# Editing a nanobody against an excinuclease ATPase subunit

The surface covered by this nanobody consisted mostly of loops, with exposed hydrophobic side chains and acidic residues nearby. It belonged to an excinuclease ATPase subunit from Alteromonadales, possibly a single domain of that protein.

Target: MAVLIFMGVCAFPVSAKDDVRSYLVDDILKTEQAKQILGDEISFYFGTQKHPKIVKTLSFIKTNKKTNAFNKTDLKACQWVFLSAMKQLKQMAINKGGNAVVNIKSNYKNNLTSSNSEFRCGAGVFIAGVALTGDVVKLK

Starting nanobody: DVQLQESGGGLVQAGGSLRLSCAASGSSVSSYMMGWWRQAPGKEREFVARITTAGDTKLADSVKGRFTISIDSAENTLALQMNRLKPEDTAVYYCFAWRGTMYWGQGTQVTVSS

Folding the sequences together gives this model.
Amino acid sequence: MAVLIFMGVCAFPVSAKDDVRSYLVDDILKTEQAKQILGDEISFYFGTQKHPKIVKTLSFIKTNKKTNAFNKTDLKACQWVFLSAMKQLKQMAINKGGNAVVNIKSNYKNNLTSSNSEFRCGAGVFIAGVALTGDVVKLK
Amino acid sequence: DVQLQESGGGLVQAGGSLRLSCAASGSSVSSYMMGWWRQAPGKEREFVARITTAGDTKLADSVKGRFTISIDSAENTLALQMNRLKPEDTAVYYCFAWRGTMYWGQGTQVTVSS
Repeated sequence: MAVLIFMGVCAFPVSAKDDVRSYLVDDILKTEQAKQILGDEISFYFGTQKHPKIVKTLSFIKTNKKTNAFNKTDLKACQWVFLSAMKQLKQMAINKGGNAVVNIKSNYKNNLTSSNSEFRCGAGVFIAGVALTGDVVKLK
Repeated sequence: DVQLQESGGGLVQAGGSLRLSCAASGSSVSSYMMGWWRQAPGKEREFVARITTAGDTKLADSVKGRFTISIDSAENTLALQMNRLKPEDTAVYYCFAWRGTMYWGQGTQVTVSS
């Protein structure tokens, strides 16, 4: 009785693994595109990067973003989705009344990793994803 | 919408090669992520390979180094070159096109004898 219709119901590949890799934040954040999208209203500090003194800690925040892979390389997809996640961190920081996000870490699939220079991205058959955490603060 | 028709399947001895082709009509292959899945008797459907519109490829670990995926935009076809075939590669091979919606071909049988 099992009609093979269920073979066509699943939209994703069964058991296809993401390629989870580290990518340099500066390869995208130093571009003119990233500077225009992120502006300078909110400062971002990854891992244990040095930052000015914290005047007030406002909120712990998380973001989880995905992008479609159909028209991209892994590198381009991961850079774009990272920039999307950073844009969301910016908006959340503004909404919380902060001027910075510090202690930014990768949290892809709840695997928390800290790096001053890299982010983690999972690039699969159909989608790429980045998850970040950070602390919204006011810096001096 | 796109319609897909596979060809090139057949019987081949272990160690041999086959080239599968997938002809597309109704739309250009260059507008879709194109790829191949396979299903062996009694097993779940398994990802084989795909190529994005930017030319980026991914292959399943079980076929890396043996299979190559390519697009011929002029002929509006997708190809899968399969080398050093093993009995474990025996399956029905399905072509797919994806751009948010999935389109499938009807499949072509590949049988690898020992």

All structures and outcomes here are unverified computational predictions, not measurements. Numbering is sequential along each chain, without an antibody scheme. Each variant was built from and compared with the best design so far, called the reference.

## 1. Position 56

The first edit put tyrosine in place of the binder's Asp56, in CDR2. The aspartate rested against the target's Thr73, near the like charge of target Asp74.

The edit appeared to impair predicted binding, and the reference stayed. The variant had no reliable docked arrangement, so contacts could not explain why removing a likely repulsion failed to help.

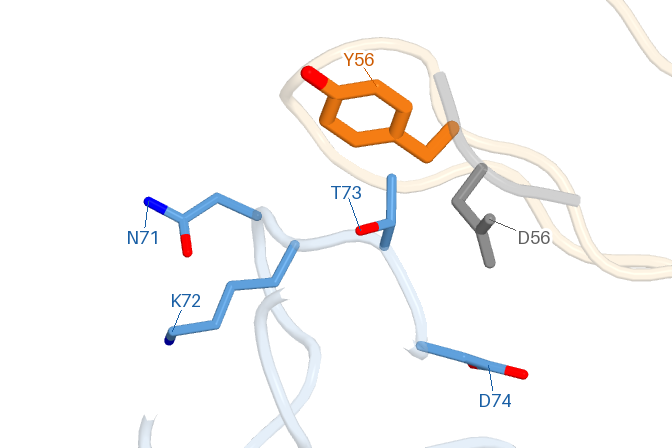
Tyrosine in place of Asp56 near target residues Asn71 to Asp74, with the old side chain gray, the new one orange and the target blue. Only one of the repeated predictions is pictured each time, with dashes for its possible hydrogen bonds; the text counts only contacts that most of the models share.

## 2. Position 50

Next came lysine in place of Arg50, a CDR2 residue that hydrogen-bonded to the target backbone at Gly124 and Val125.

The modelled complex was about equally stable, and arginine stayed. Lysine bonded to the backbone of target Ala69, Phe70, Lys72 and Val125, but the binder shifted and its Thr53 lost hold of Phe70. Gains and losses probably cancelled.

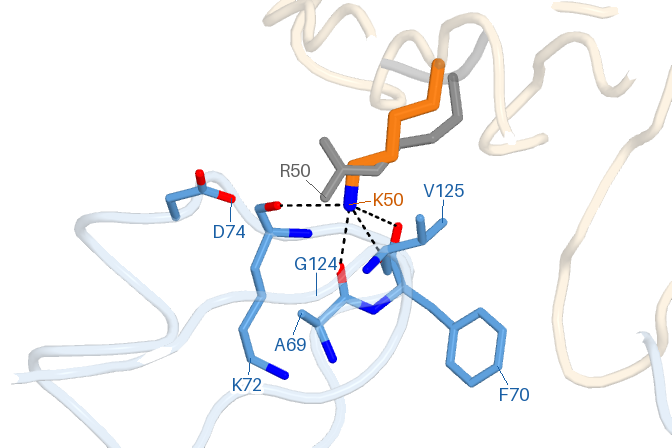
Lysine in place of Arg50, with target Ala69, Phe70, Lys72, Gly124 and Val125.

## 3. Positions 50, 53, 56 and 58

This variant put leucine in place of Arg50, Asp56 and Lys58, and valine in place of Thr53. Arg50 bonded to the target backbone, Thr53 held target Phe70, and Asp56 touched Thr73. Lys58 formed salt bridges with the target's Asp19 and Asp74.

The prediction was a large setback, with no credible complex, and the edits were dropped. Leucine side chains cannot form hydrogen bonds or salt bridges, a plausible cause, though no edit could be blamed individually.

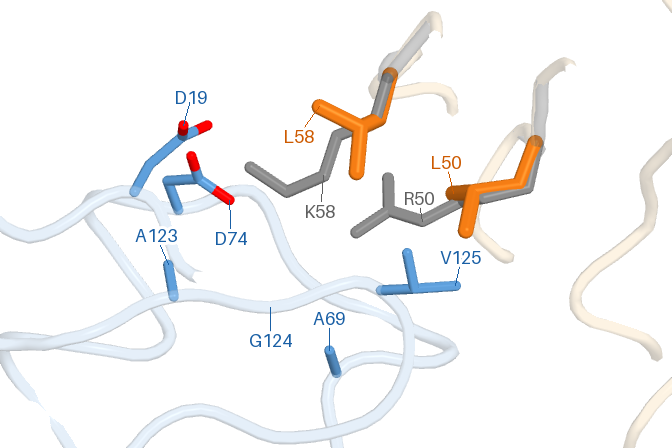
Leucines in place of Arg50 and Lys58, overlaid on the reference pose, with target Asp19, Asp74, Gly124 and Val125.

## 4. Position 56

Here asparagine went in place of Asp56, the binder residue beside the target's Thr73 and Asp74.

This was predicted to make a poorer binder and was not kept. Asparagine still touched Thr73, shed the negative charge, and left its neighbours with slightly more contact. Nothing in those contacts explained the decline.

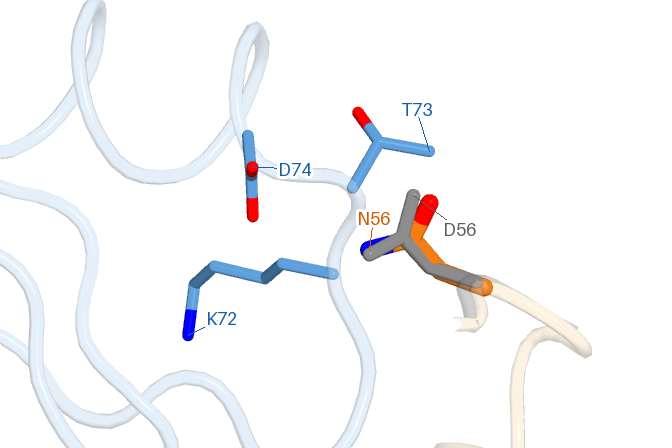
Asparagine in place of Asp56, with target Lys72, Thr73 and Asp74.

## 5. Positions 33, 54, 56 and 57

The edits were leucine in place of Met33, isoleucine in place of both Ala54 and Thr57, and tyrosine in place of Asp56. Met33, in CDR1, lay against target Phe70, Val125 and Phe126. Ala54 touched Lys72, Asp56 touched Thr73, and Thr57 had no lasting contact.

Predicted engagement improved, and this became the reference. Leu33 kept both phenylalanines but lost Val125. Ile54 reached the target's Asn71 as well as Lys72, Tyr56 lay against Thr73 and Asp74, and Ile57 made no steady contact. Fuller coverage of this target loop may have helped, but the credit belonged to the set.

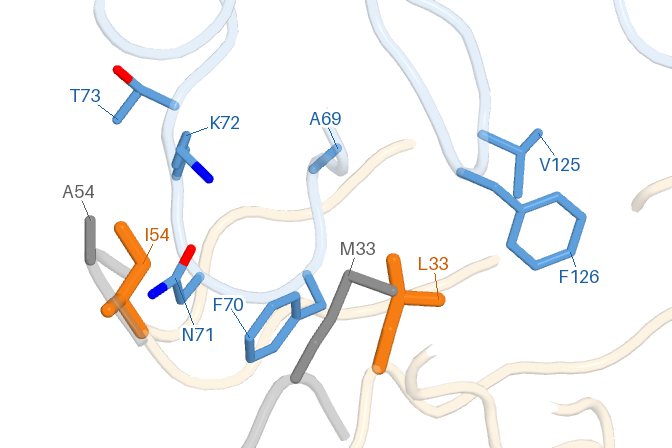
Leucine in place of Met33 and isoleucine in place of Ala54, with target Phe70, Asn71, Lys72, Val125 and Phe126.

## 6. Positions 33, 50, 96 and 101

This variant put isoleucine in place of Leu33, glycine in place of Arg50, tryptophan in place of Phe96 and serine in place of Thr101. Leu33 touched target Phe70 and Phe126, and Arg50 bonded to Val125. In CDR3, Phe96 met target Phe126, while Thr101 had no steady partner.

Computed binding deteriorated sharply, and the reference stood. No dependable pose emerged. As in variant 3, position 50 had lost its hydrogen-bonding side chain, though the other edits could also have been responsible.

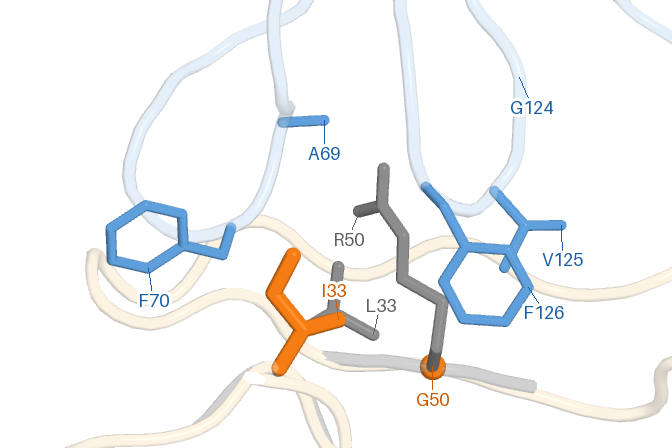
Isoleucine in place of Leu33 and glycine in place of Arg50, overlaid on the reference pose, with target Phe70, Val125 and Phe126.

## 7. Position 52

Leucine went in place of Thr52, a CDR2 residue resting against the target's Phe70.

The edit appeared to impair predicted binding severely and was discarded. The model found no convincing placement for the binder. A bulkier, wholly nonpolar side chain may have fitted badly beside the target loop's polar backbone.

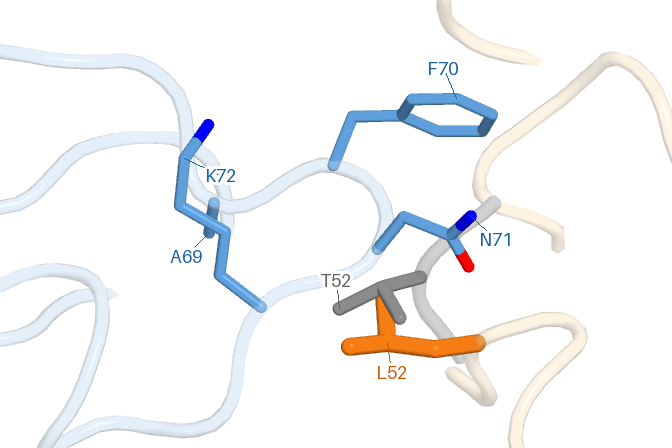
Leucine in place of Thr52, with target Ala69, Phe70, Asn71 and Lys72.

## 8. Position 53

The edit was valine in place of Thr53, which packed against target Phe70 and bonded to its backbone through both main chain and side chain.

The predicted complex was about as stable as before, so threonine stayed. Valine kept the main-chain bond and the packing, and added contact with target Asn71, while binder Trp98 lost target Asn68. The hydroxyl seemed dispensable when the shape was preserved.

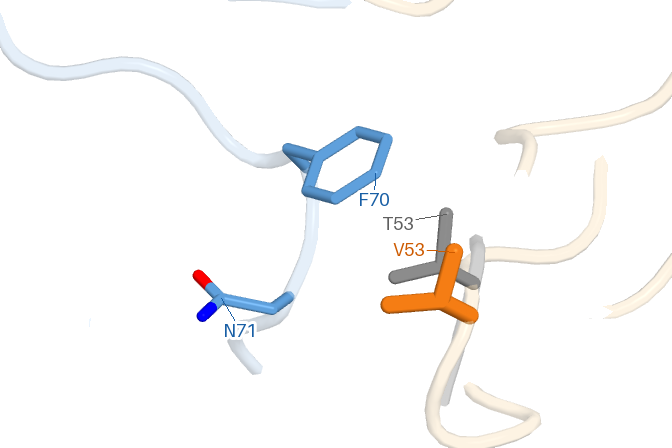
Valine in place of Thr53, with target Phe70 and Asn71.

## 9. Position 98

In CDR3, lysine went in place of Trp98, whose rings lay against the target's Asn68, Phe70 and Phe126.

The computed result was a setback, and tryptophan remained. Lysine touched only Phe126. A slender, charged chain was probably a poor substitute for a broad aromatic face spanning both phenylalanines.

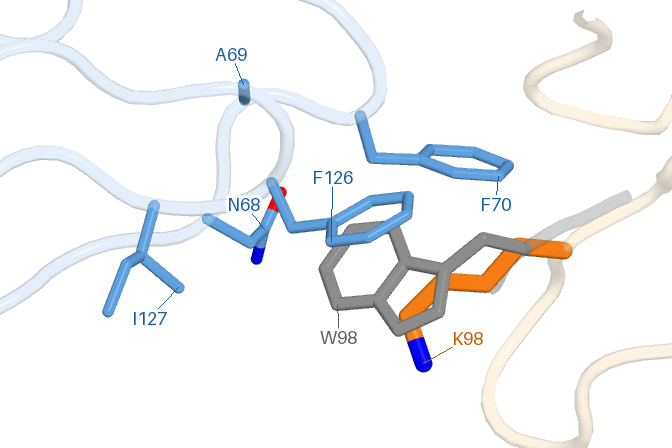
Lysine in place of Trp98, with target Asn68, Phe70 and Phe126.

## 10. Positions 53 and 56

This variant put tyrosine in place of Thr53 and aspartate in place of Tyr56. Thr53 held the target's Phe70, while Tyr56 covered Thr73 and Asp74.

The pair was predicted to make a far poorer binder, with no trustworthy pose, and was dropped. A large ring at 53 might have crowded the close approach to Phe70, but this variant alone could not separate the edits.

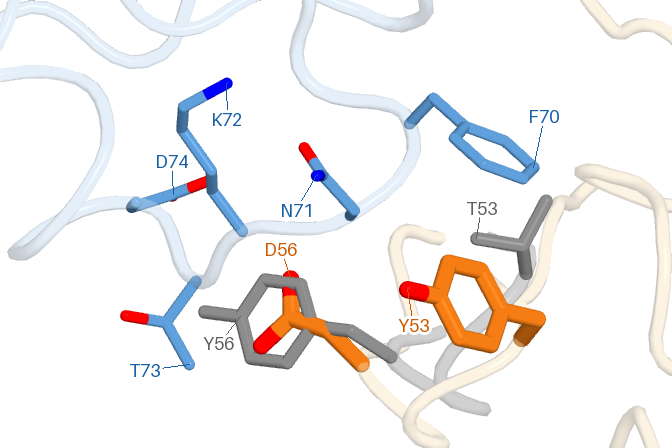
Tyrosine in place of Thr53 and aspartate in place of Tyr56, with target residues Phe70 to Asp74.

## 11. Position 56

Aspartate in place of Tyr56 was then tried alone, removing the ring that lay against target Thr73 and Asp74.

Modelled engagement was comparable to the reference, which kept its tyrosine. Aspartate touched Thr73 and again sat near the charge of Asp74. This pointed to Tyr53 as the main problem in variant 10, and suggested that Tyr56 contributed little to the gain in variant 5.

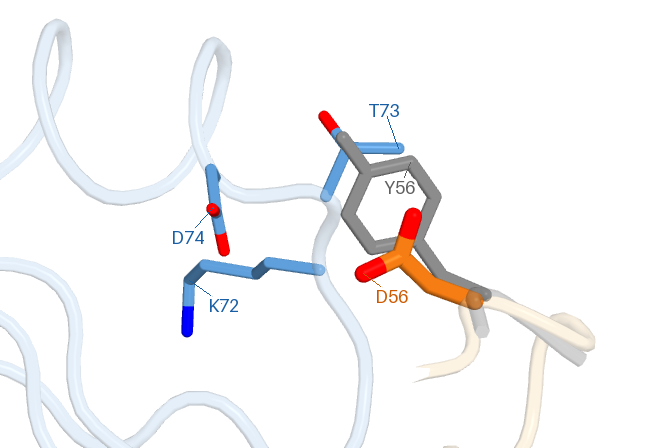
Aspartate in place of Tyr56, with target Lys72, Thr73 and Asp74.

## 12. Position 52

The next edit put asparagine in place of Thr52, whose only steady contact in the reference was with target Phe70.

Predicted binding improved, making this the new reference. Asparagine kept Phe70 and hydrogen-bonded to the target backbone at Ala69 and Lys72, although binder Trp98 lost target Asn68. Leucine, similar in size, had fared badly here, so the amide's ability to bond with the loop was the likely advantage.

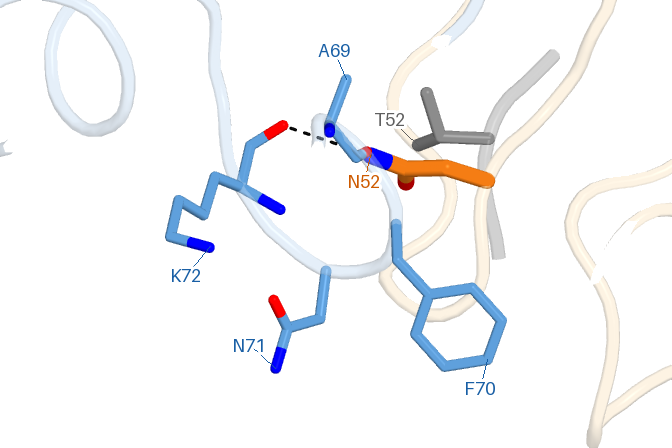
Asparagine in place of Thr52, with target Ala69, Phe70, Asn71 and Lys72.

## 13. Position 32

In CDR1, tryptophan went in place of Tyr32, which only grazed the target's Phe70.

The edit appeared to have no real effect on predicted binding and was not kept. The larger ring still just brushed Phe70, probably too peripheral to matter. Elsewhere, binder Trp104 gained contact with target Cys10.

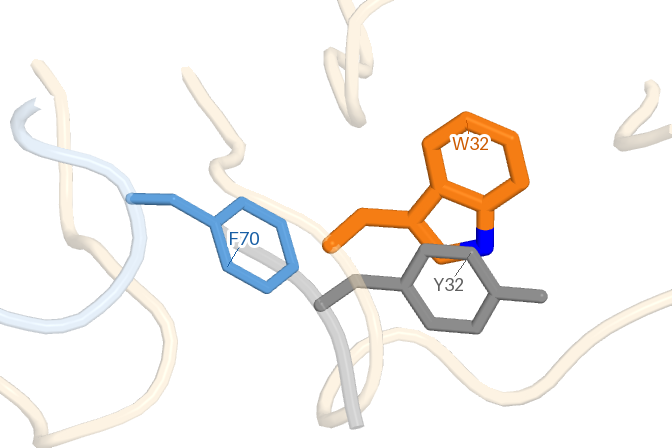
Tryptophan in place of Tyr32, with target Phe70.

## 14. Position 54

Here tyrosine went in place of Ile54, which nestled against the target's Asn71 and Lys72.

The modelled complex was less stable, so isoleucine stayed. Tyrosine kept Asn71 but traded Lys72 for Thr73. Both alanine and isoleucine had touched Lys72, suggesting that an aliphatic side chain suited this spot better than a long ring.

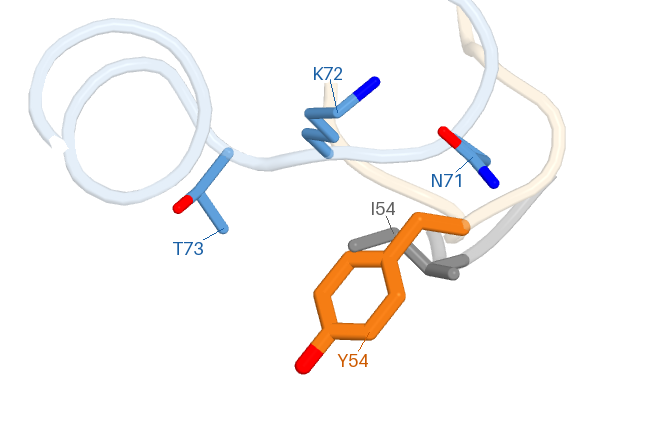
Tyrosine in place of Ile54, with target Asn71, Lys72 and Thr73.

## 15. Position 103

This edit put serine in place of Tyr103, a CDR3 residue with no persistent target contact.

The prediction was a neutral change, and the reference stood. Serine found no partner either, as expected for a position away from the interface.

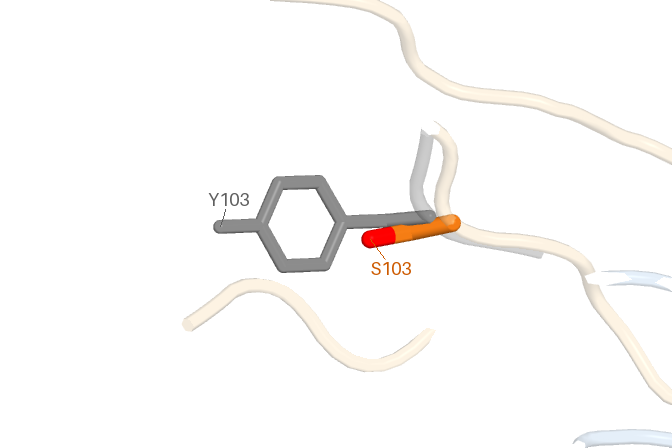
Serine in place of Tyr103, with no target residue close enough to draw.

## 16. Positions 53 and 96

The edits were valine in place of Thr53, which held target Phe70, and threonine in place of Phe96, which touched target Phe126.

Together they were predicted to make a better binder, and both were kept. Val53 retained the main-chain bond and packed against Phe70 and Asn71, while Thr96 had no steady contact. The binder's framework residues Arg45 and Phe47 gained backbone bonds with target Ser15, and Lys58 regained its salt bridge with target Asp19.

A smaller residue at 96 may have let the target settle against the framework. However, Thr96 was never tried alone, and Val53 had been neutral only in an earlier reference, so neither earned sole credit.

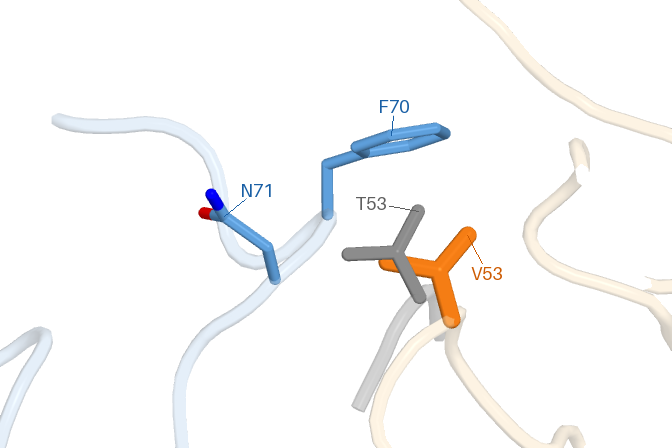
Valine in place of Thr53, with target Phe70 and Asn71.

## What the predictions favor

Variant 16 was the best overall, with a confidently modelled interface and far better predicted binding than the start. It carried Leu33, Asn52, Val53, Ile54, Tyr56, Ile57 and Thr96.

Final nanobody: DVQLQESGGGLVQAGGSLRLSCAASGSSVSSYLMGWWRQAPGKEREFVARINVIGYIKLADSVKGRFTISIDSAENTLALQMNRLKPEDTAVYYCTAWRGTMYWGQGTQVTVSS

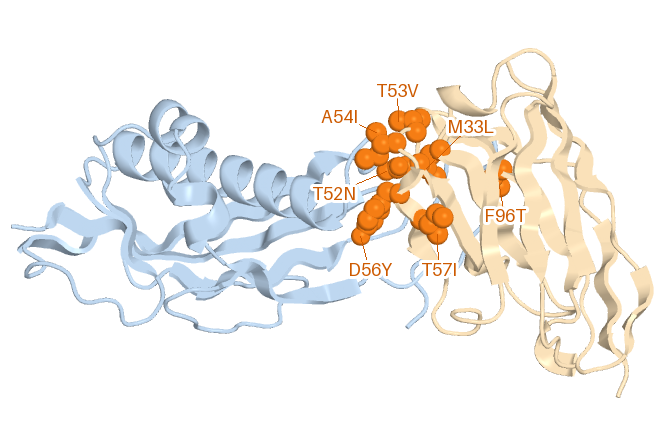
The whole final complex, with the target pale blue, the binder pale orange and side chains that differ from the start as orange spheres.

The predictions favored hydrophobic cover for the target's Phe70 and Phe126, supplied by binder Leu33 and Trp98, with Met102 also on Phe126. Along the target loop from Ala69 to Lys72, they favored asparagine at binder position 52, compact valine or threonine at 53, and an aliphatic residue such as isoleucine at 54.

Position 50 accepted arginine or lysine, both able to bond to the target backbone. Binder Lys58 paired with target Asp19 and Asp74, although it was never edited alone. Framework residues, including Trp37, Arg45, Phe47 and Trp104, held the target stretch from Cys10 to Ala16. Position 56 depended on context, while 32 and 103 tolerated the edits tried.

The predictions argued against leucine at 52, tyrosine at 53 or 54, lysine at 98, and combinations that stripped the polar side chain from 50. This target appeared to want its exposed rings covered and its loop backbone supplied with hydrogen-bond partners.